Engineer: The site on our target, a Bacillota RNA polymerase sigma-70 domain-containing protein, mixes greasy helical surface with acidic and basic side chains. How does a minibinder cover the hydrocarbon without stranding those charges away from water?

Target sequence: MKSFPNPLTPSEEKYYIRKYTEGDLEAKHILIERNLRLVAHVIKKYQNSEEDPEDLISIGTIGLIKAVVTFNPDKGNRLAAYASRCIENEILMYLRSKKKAAKEISLYEPIGTDREGNEIKLYDIIETDEEEVAEKNSPKRKYTDTL

Starting binder: MTMAEFYNEYAEEIKQAKTPVEAFAVLAKKREKKAELRAQSGPSDDEEVRAAKQKVFDAAIDFLLNHDFSKSSQSPELEELAEILYKKLLKELQ

This is the structural model for those sequences.
């Protein structure tokens, strides 16, 4: 209930990396599985980002898989250090991509209220050519306009 | 069902899960329900939803740190999970 599976020792890591390099796909899976705890450690930093937990978990897992596939043991780094960077980079790329898409969608989201309490949307401001903001060239949704 | 109830149920499912697919792929299968609830509640999470999401984070982290992958590490399952969730995330970004 509180017992942690141990991460790979340096010699276990070296062994499985060698086996994977030789074409053993089971070694690839063991490298991924024994390092899944790294996903947990990295995503803890993003739990206040208002992201859905399942998205962060899947993105982190993809980053780990990419790290195992691309790891070069000759560069002197341990897999855990490399994988942690790959996991975080994958999450950051996802967040940047989502932020870009959200800016396009958020043209219709409220950005504040006027003094009378009416909602103001970024789309309302863009038509005045006030500031360059990401613009989505899509029709306005007929049923999205309120509450 | 509210968004908070949705995530509270997911947290309980993760606590009882025996494999990563049981723990994490369920939301990929319930994607339409999640989208339906999000449309009803809007894009922002209230405090109750945030608390329920925190329970999911806690359960997922505990599962990942304490799960004995040596017994459930029949390999295709983890790659299948990642591919399923990755495809769903790519669709949501389009």
């Amino acid at each position: 209930m509180k017992s942690f599976p141990n991460p790979l020792t340096p010699s276990e890591e070296k062994y499985y990396i060698r086996k994977y390099t030789e074409g053993d796909l089971e070694a690839k899976h063991i490298l991924i599985e024994r390092n899944l705890r790294l996903v947990a450690h990295v995503i803890k930093k993003y739990q206040n980002s208002e992201e859905d937990p399942e998205d962060l978990i899947s993105i982190g897992t993809i980053g780990l898989i990419k790290a195992v596939v691309t790891f070069n043991p000759d560069k002197g780094n341990r897999l855990a250090a490399y994988a942690s960077r790959c996991i975080e980079n994958e999450i950051l790329m996802y967040l940047r991509s989502k932020k870009k898409a959200a800016k396009e969608i958020s043209l219709y989201e409220p950005i504040g209220t006027d003094r009378e309490g009416n909602e103001i949307k970024l789309y309302d401001i863009i038509e005045t050519d006030e500031e360059e903001v990401a613009e989505k060239n899509s029709p306005k949704r007929k049923y999205t306009d309120t509450l | 069902m509210t968004m908070a109830e949705f995530y509270n149920e997911y947290a309980e499912e993760i606590k009882q899960a025996k494999t990563p697919v049981e723990a994490f792929a369920v939301l990929a299968k319930k994607r339409e329900k999640k989208a339906e609830l999000r449309a009803q509640s809007g894009p922002s999470d209230d405090e109750e939803v945030r608390a329920a999401k925190q329970k999911v984070f806690d359960a997922a982290i505990d599962f990942l740190l304490n799960h004995d992958f040596s017994k459930s590490s029949q390999s295709p399952e983890l790659e299948e999970l990642a591919e399923i969730l990755y495809k769903k995330l790519l669709k949501e970004l389009q």

Analyst: The starting binder lays leucines, isoleucine and aromatics against the target's helices, and offers lysines and arginine to its Asp52. Nothing here is assayed; all structures and binding effects are a model's predictions.

Engineer: What happens with L65I, E79D and E92Q?

Analyst: Predicted affinity decreases, and no reliable pose emerges. In the parent sequence, Leu65 lies against target Phe4, Arg37, Ala40 and His41, Glu79 pairs with target Lys28, and Glu92 sits near the like-charged target Asp55. A shorter acid might miss Lys28, but the mutations cannot be separated.

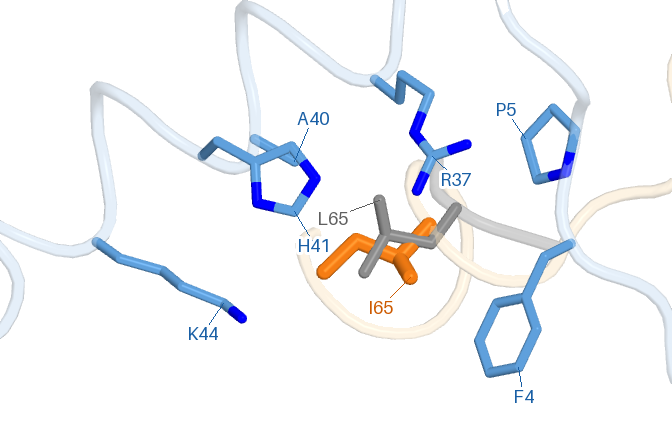
L65I beside target Arg37, Ala40 and His41, with the old side chain gray, the new one orange and target residues blue. Each close-up shows one of several predicted models, with close polar atoms joined by dashes; the text goes by what most predictions agree on, which may be fewer bonds.

Engineer: And I61L with E79Y?

Analyst: Again predicted affinity decreases, leaving the placement uncertain. Binder Ile61 normally touches target Ala40 and Lys44. Leucine changes that shape, while tyrosine removes the charge that pairs with target Lys28; either could matter.

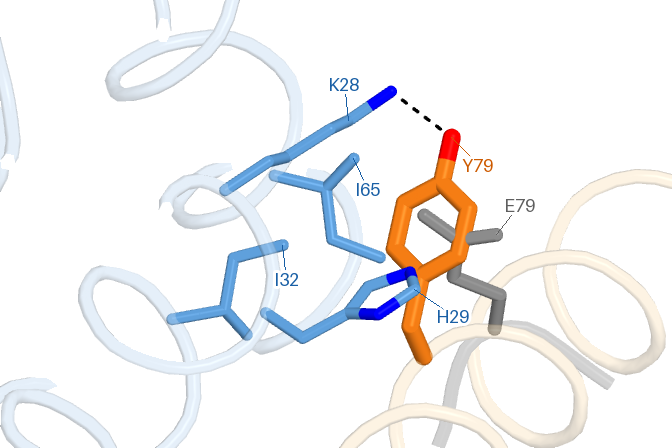
E79Y near target Lys28, His29 and Ile32.

Engineer: What about I61A, F69Y and Q74V?

Analyst: Predicted affinity decreases, with no dependable complex to inspect. Alanine removes most of binder Ile61's packing surface. In the parent's loop, Phe69 covers target Glu33 and Leu36, and Gln74 only grazes Glu33. The cause is unresolved.

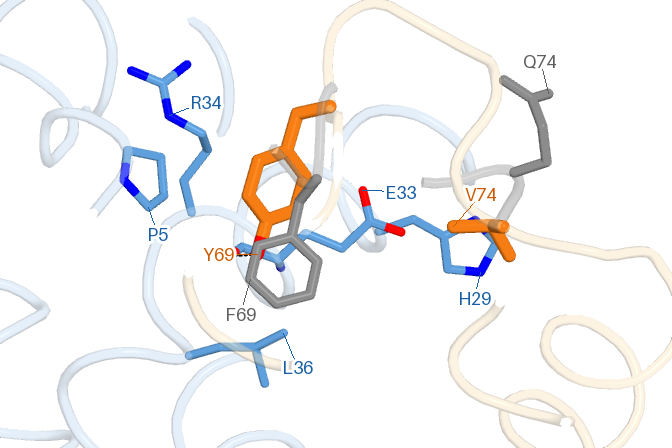
F69Y and Q74V around target His29, Glu33 and Leu36.

Engineer: How do Y7F and L64V fare?

Analyst: They decrease predicted affinity, and the pose is undetermined. Phenylalanine lacks the hydroxyl binder Tyr7 uses to hydrogen-bond to target Asp52, and valine may fall short of target Ala40, which Leu64 reaches.

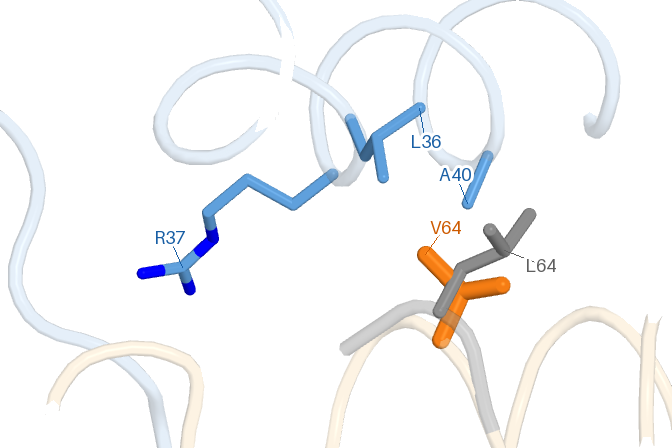
L64V beside target Leu36, Arg37 and Ala40.

Engineer: Take Y7R, I61V and D62L.

Analyst: Predicted affinity decreases, without a trustworthy pose. Binder Tyr7 and Ile61 both touch the target, while Asp62 has no lasting contact. Every Ile61 replacement so far has had company, so its role is only suggestive. The starting binder remains the parent sequence.

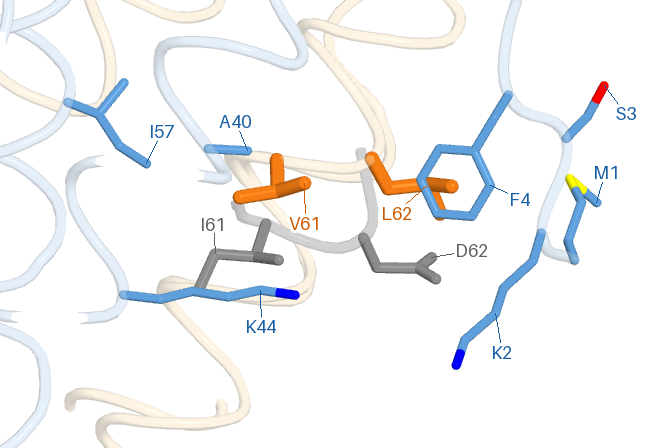
I61V and D62L near target Phe4, Ala40 and Lys44.

Engineer: What do Y10F and S73T do?

Analyst: Predicted affinity increases greatly, and both are carried forward. Phe10 rests on target Glu54 as tyrosine did, and Thr73, like serine, just brushes target Glu33. Nearby, binder Gln74 gains packing on target Ile30 and a backbone hydrogen bond to Glu33, while Ser75 leaves target His29. Branched threonine may reshape the loop, though neither mutation is isolated.

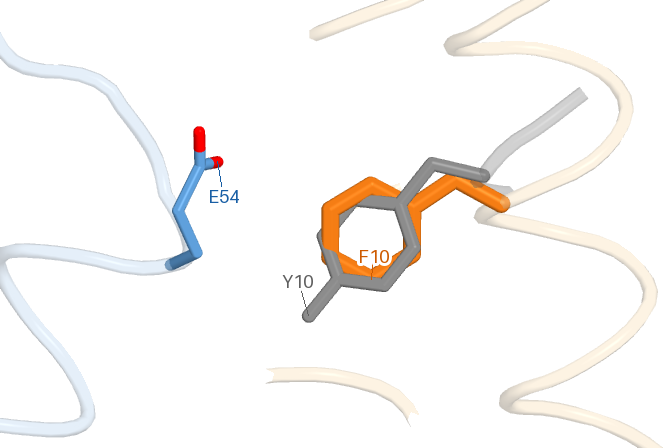
Y10F beside target Glu54.

Engineer: From that parent, Q74R and Y86F?

Analyst: Predicted affinity decreases sharply and the binder shifts. Arg74 loses glutamine's contacts with target Ile30 and Glu33. Binder Tyr86 had packed on target Ile62 and hydrogen-bonded to Glu90; Phe86, lacking the hydroxyl, lands on target His29 and Ile32. Those lost bonds may have helped fix the pose.

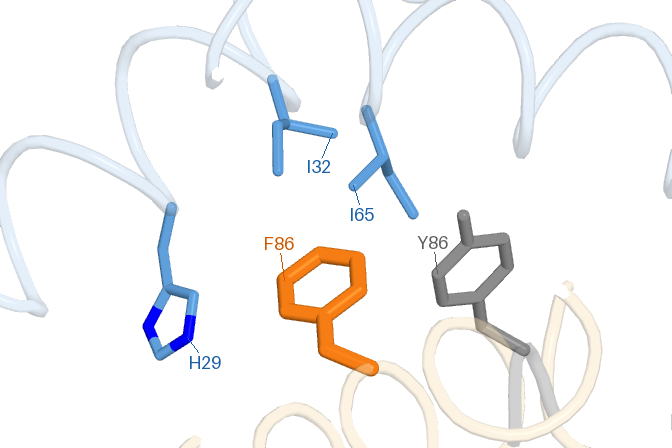
Y86F near target His29, Ile32 and Ile65, with the old binder laid onto the new pose.

Engineer: And L27M with N66S?

Analyst: The pair decreases predicted affinity. Binder Leu27 spans target Glu54 and Ile57, whereas Met27 keeps only Ile57, and binder Arg31 also stops packing on Glu54. Ser66 picks up target Lys2, where asparagine only skimmed the N-terminus. Poorer coverage of Glu54 may contribute.

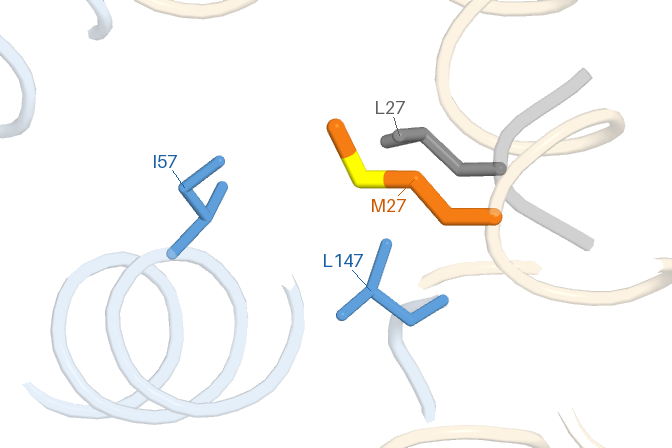
L27M near target Ile57 and Leu147, with the old binder laid onto the new pose.

Engineer: What about F69H and P76M?

Analyst: Predicted affinity is essentially unchanged, so the parent stays. His69 keeps target Glu33 and trades Arg34 for Leu36, while Met76 sits on target His29 as proline did. The backbone hydrogen bonds from binder Gln74 and Ser75 to Glu33 vanish, suggesting they are dispensable or compensated.

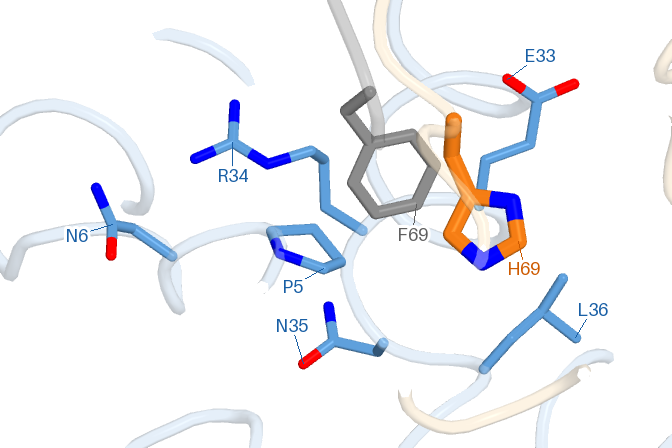
F69H among target Glu33, Arg34 and Leu36.

Engineer: How about P43A and S44K?

Analyst: Predicted affinity increases, and both join the parent sequence. Neither binder loop position steadily touches the target, before or after, and those same backbone bonds to Glu33 disappear. The contacts do not explain the gain; altered loop flexibility or overall charge might.

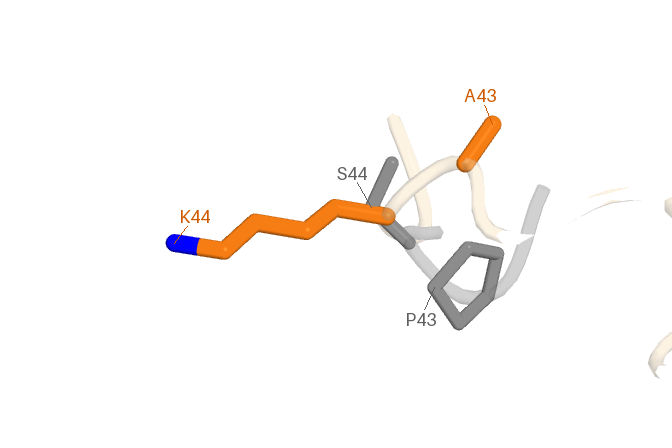
P43A and S44K, with no target residue close enough to draw.

Engineer: Consider Q54R, L65F and Q74M.

Analyst: There is a large decrease in predicted affinity. Binder Arg54 hydrogen-bonds to target Asn48 instead of Gln47. Phe65 keeps target Ala40 and His41 but exchanges Arg37 for Phe4, and Met74 moves from target Ile30 to Glu33. The replacements all find partners, apparently less suitable ones overall.

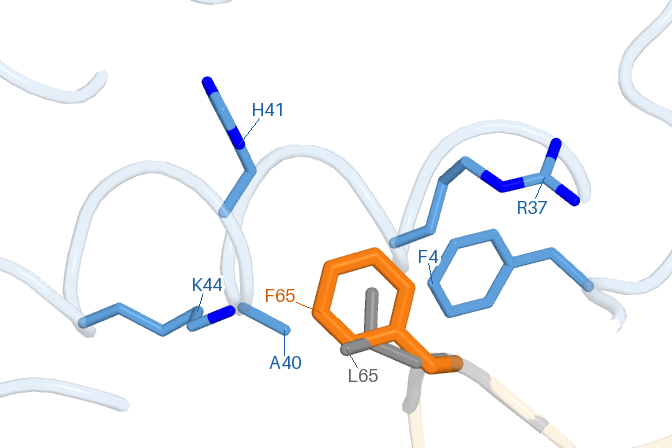
L65F near target Phe4, Arg37, Ala40 and His41.

Engineer: And L27E with L85I?

Analyst: Predicted affinity decreases steeply, and no credible pose remains. Binder Leu27 lay against target Glu54 and Ile57, so glutamate there would plausibly bury a charge beside another acid. Isoleucine also changes the shape that binder Leu85 presents to target Ser58.

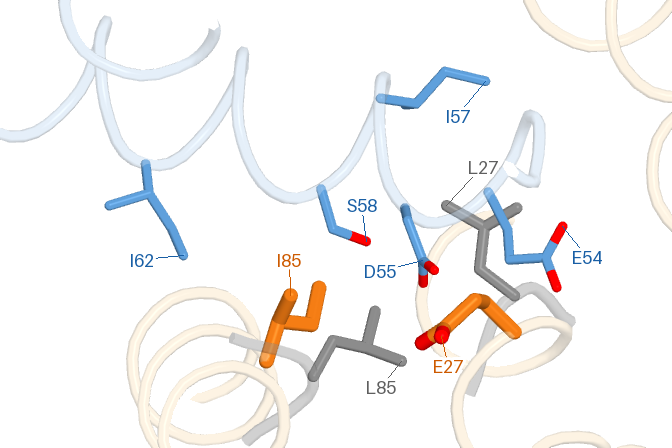
L27E and L85I near target Glu54, Ile57 and Ser58.

Engineer: What comes of M3L, L65E and F69Y?

Analyst: Predicted affinity increases, and all three enter the parent sequence. Glu65 gives up leucine's contact with target Arg37 but still packs on Ala40 and His41, adding a hydrogen bond to His41 and a salt bridge to target Lys44. Tyr69 keeps target Glu33 and Leu36 and adds Pro5, while Leu3, like methionine, has no steady contact. An acid seems suited to this basic patch, although the credit is shared.

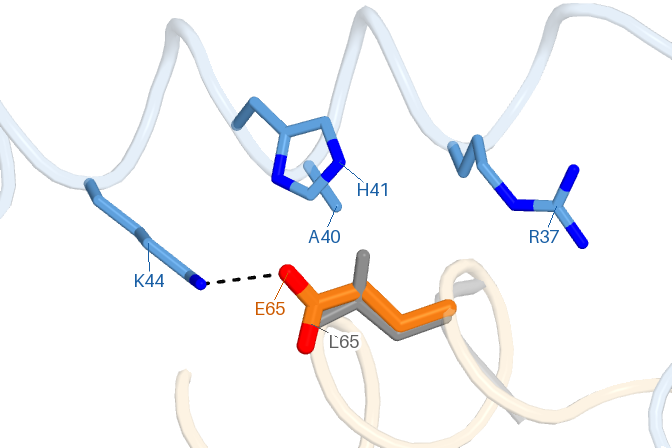
L65E beside target Ala40, His41 and Lys44.

Engineer: Then R31H and Y69W?

Analyst: Predicted affinity decreases markedly. Binder Arg31 packed on target Glu54 and formed a salt bridge with Asp55; shorter, mostly neutral histidine does neither. Trp69 retains tyrosine's contacts and adds target Arg34. The lost charge pair is a plausible cause, though the larger ring could also fit poorly.

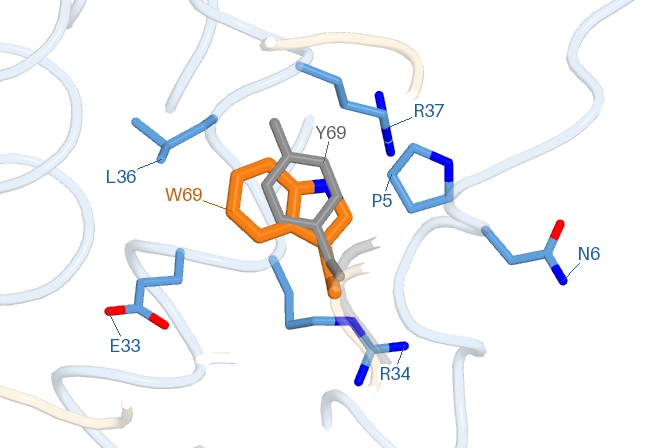
Y69W among target Pro5, Glu33, Arg34 and Leu36.

Engineer: What about L85I with Y86K?

Analyst: That combination decreases predicted affinity. Ile85 still meets target Ser58. Lys86 packs on target Ile59 and Ile62 and replaces tyrosine's hydrogen bond to Glu90 with a salt bridge, but lies near target Lys66. Repulsion may offset the pairing, and the binder's loop also loses contacts with target Ile30 and Glu33.

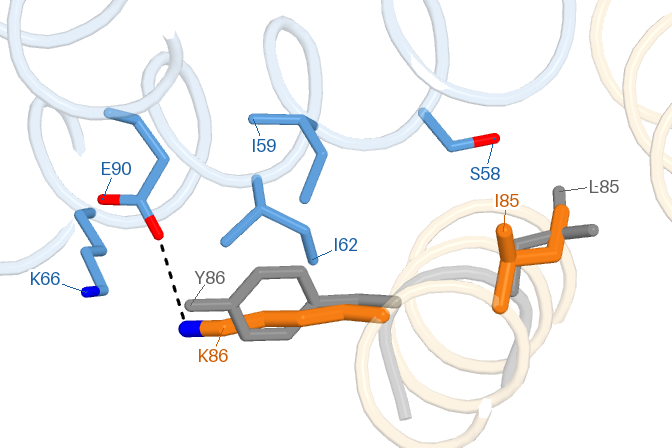
L85I and Y86K near target Ser58, Ile62, Lys66 and Glu90.

Engineer: And L27F, Q74E and Y86K together?

Analyst: Predicted affinity decreases greatly. Phe27 preserves leucine's contacts with target Glu54 and Ile57, but Glu74 leaves target Ile30 and hardly reaches Glu33. This time Lys86 makes no bond to target Glu90 and only grazes Ile62, so its salt bridge looks unreliable.

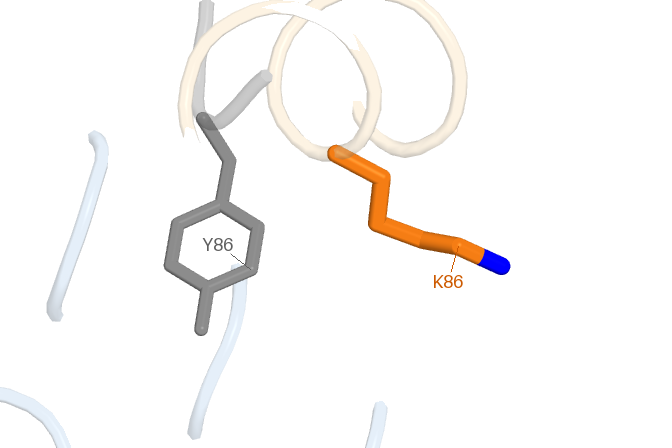
Y86K, with the old binder laid onto the new pose and no target residue close enough to draw.

Engineer: How do L27Q and L64F fare?

Analyst: The decrease in predicted affinity is large. Gln27 keeps target Glu54 and Ile57 and even adds a hydrogen bond to Ser58. Phe64 retains target Leu36 but loses Ala40, as does neighboring binder Glu65. The ring may hold that helix away, or burying a polar amide may cost more than its bond repays.

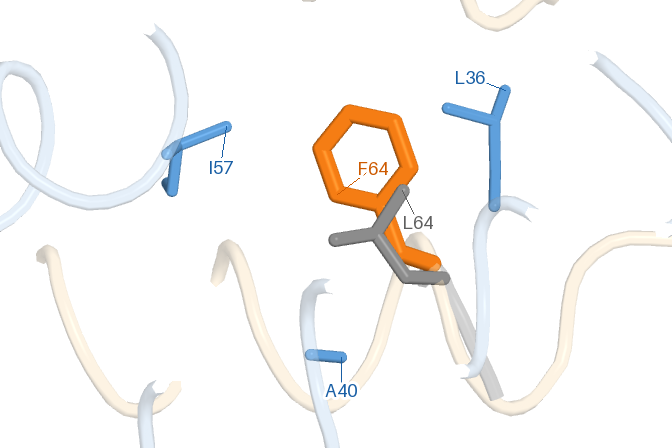
L64F near target Leu36, Ala40 and Ile57.

Engineer: What about just L27F and Q74E?

Analyst: Predicted affinity holds about level, and the parent stays. Phe27 covers target Glu54 and Ile57, and Glu74 keeps target Ile30 despite approaching the like-charged Glu26. Adding Y86K to this pair gave a large decrease, which isolates that mutation as harmful in this background, probably through losing tyrosine's packing and hydrogen bond.

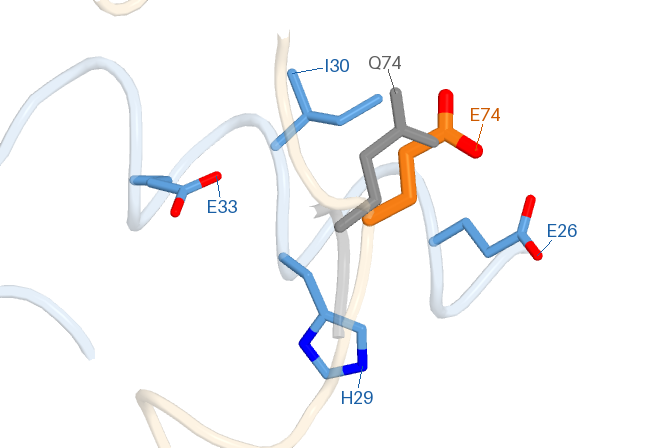
Q74E near target Glu26, Ile30 and Glu33.

Engineer: Which design is best overall?

Analyst: The one carrying M3L, Y10F, P43A, S44K, L65E, F69Y and S73T. Its predicted affinity is far above the starting binder's, with a confidently modelled interface.

Final binder: MTLAEFYNEFAEEIKQAKTPVEAFAVLAKKREKKAELRAQSGAKDDEEVRAAKQKVFDAAIDFLENHDYSKSTQSPELEELAEILYKKLLKELQ

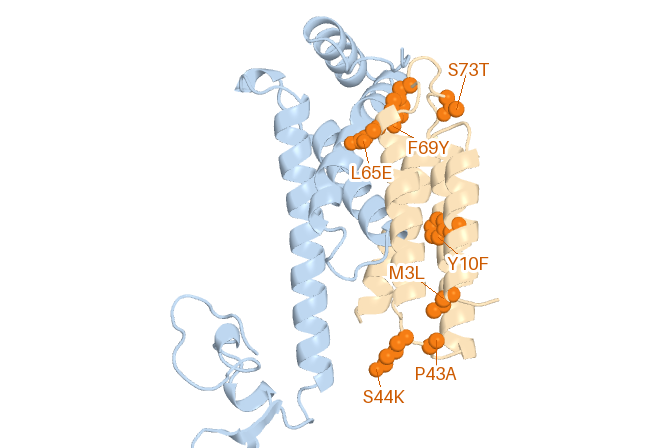
The whole final complex, with the target pale blue, the binder pale orange and side chains that differ from the start as orange spheres.

Engineer: So what does this target want from a binder?

Analyst: The predictions favor a hydrophobic center edged with matched charges. Binder Phe24, Leu27, Phe57, Ile61 and Leu64 cover the target's helices from Leu36 to Thr61, while Leu85, Leu89 and Leu93 extend the packing toward target Tyr94. Position 27 appears to need a nonpolar side chain spanning target Glu54 and Ile57, such as leucine or phenylalanine.

At the edges, they favor binder Arg31, Lys34, Arg38 and Lys53 facing the target's acidic Asp52, Glu54 and Asp55, and binder Glu65 and Glu79 facing target Lys44 and Lys28. Tyrosine suits binder position 86, packing on target Ile62 while bonding to Glu90. The best design also has Phe10, Tyr69 and Thr73, each introduced alongside other mutations.

The clearest thing to avoid is lysine at binder position 86. With less certainty, since these mutations came in groups, the predictions disfavor polar residues at 27, removing the charge at 31, and reshaping Ile61 or Leu64. An added hydrogen bond or salt bridge is favored only when the surrounding fit survives.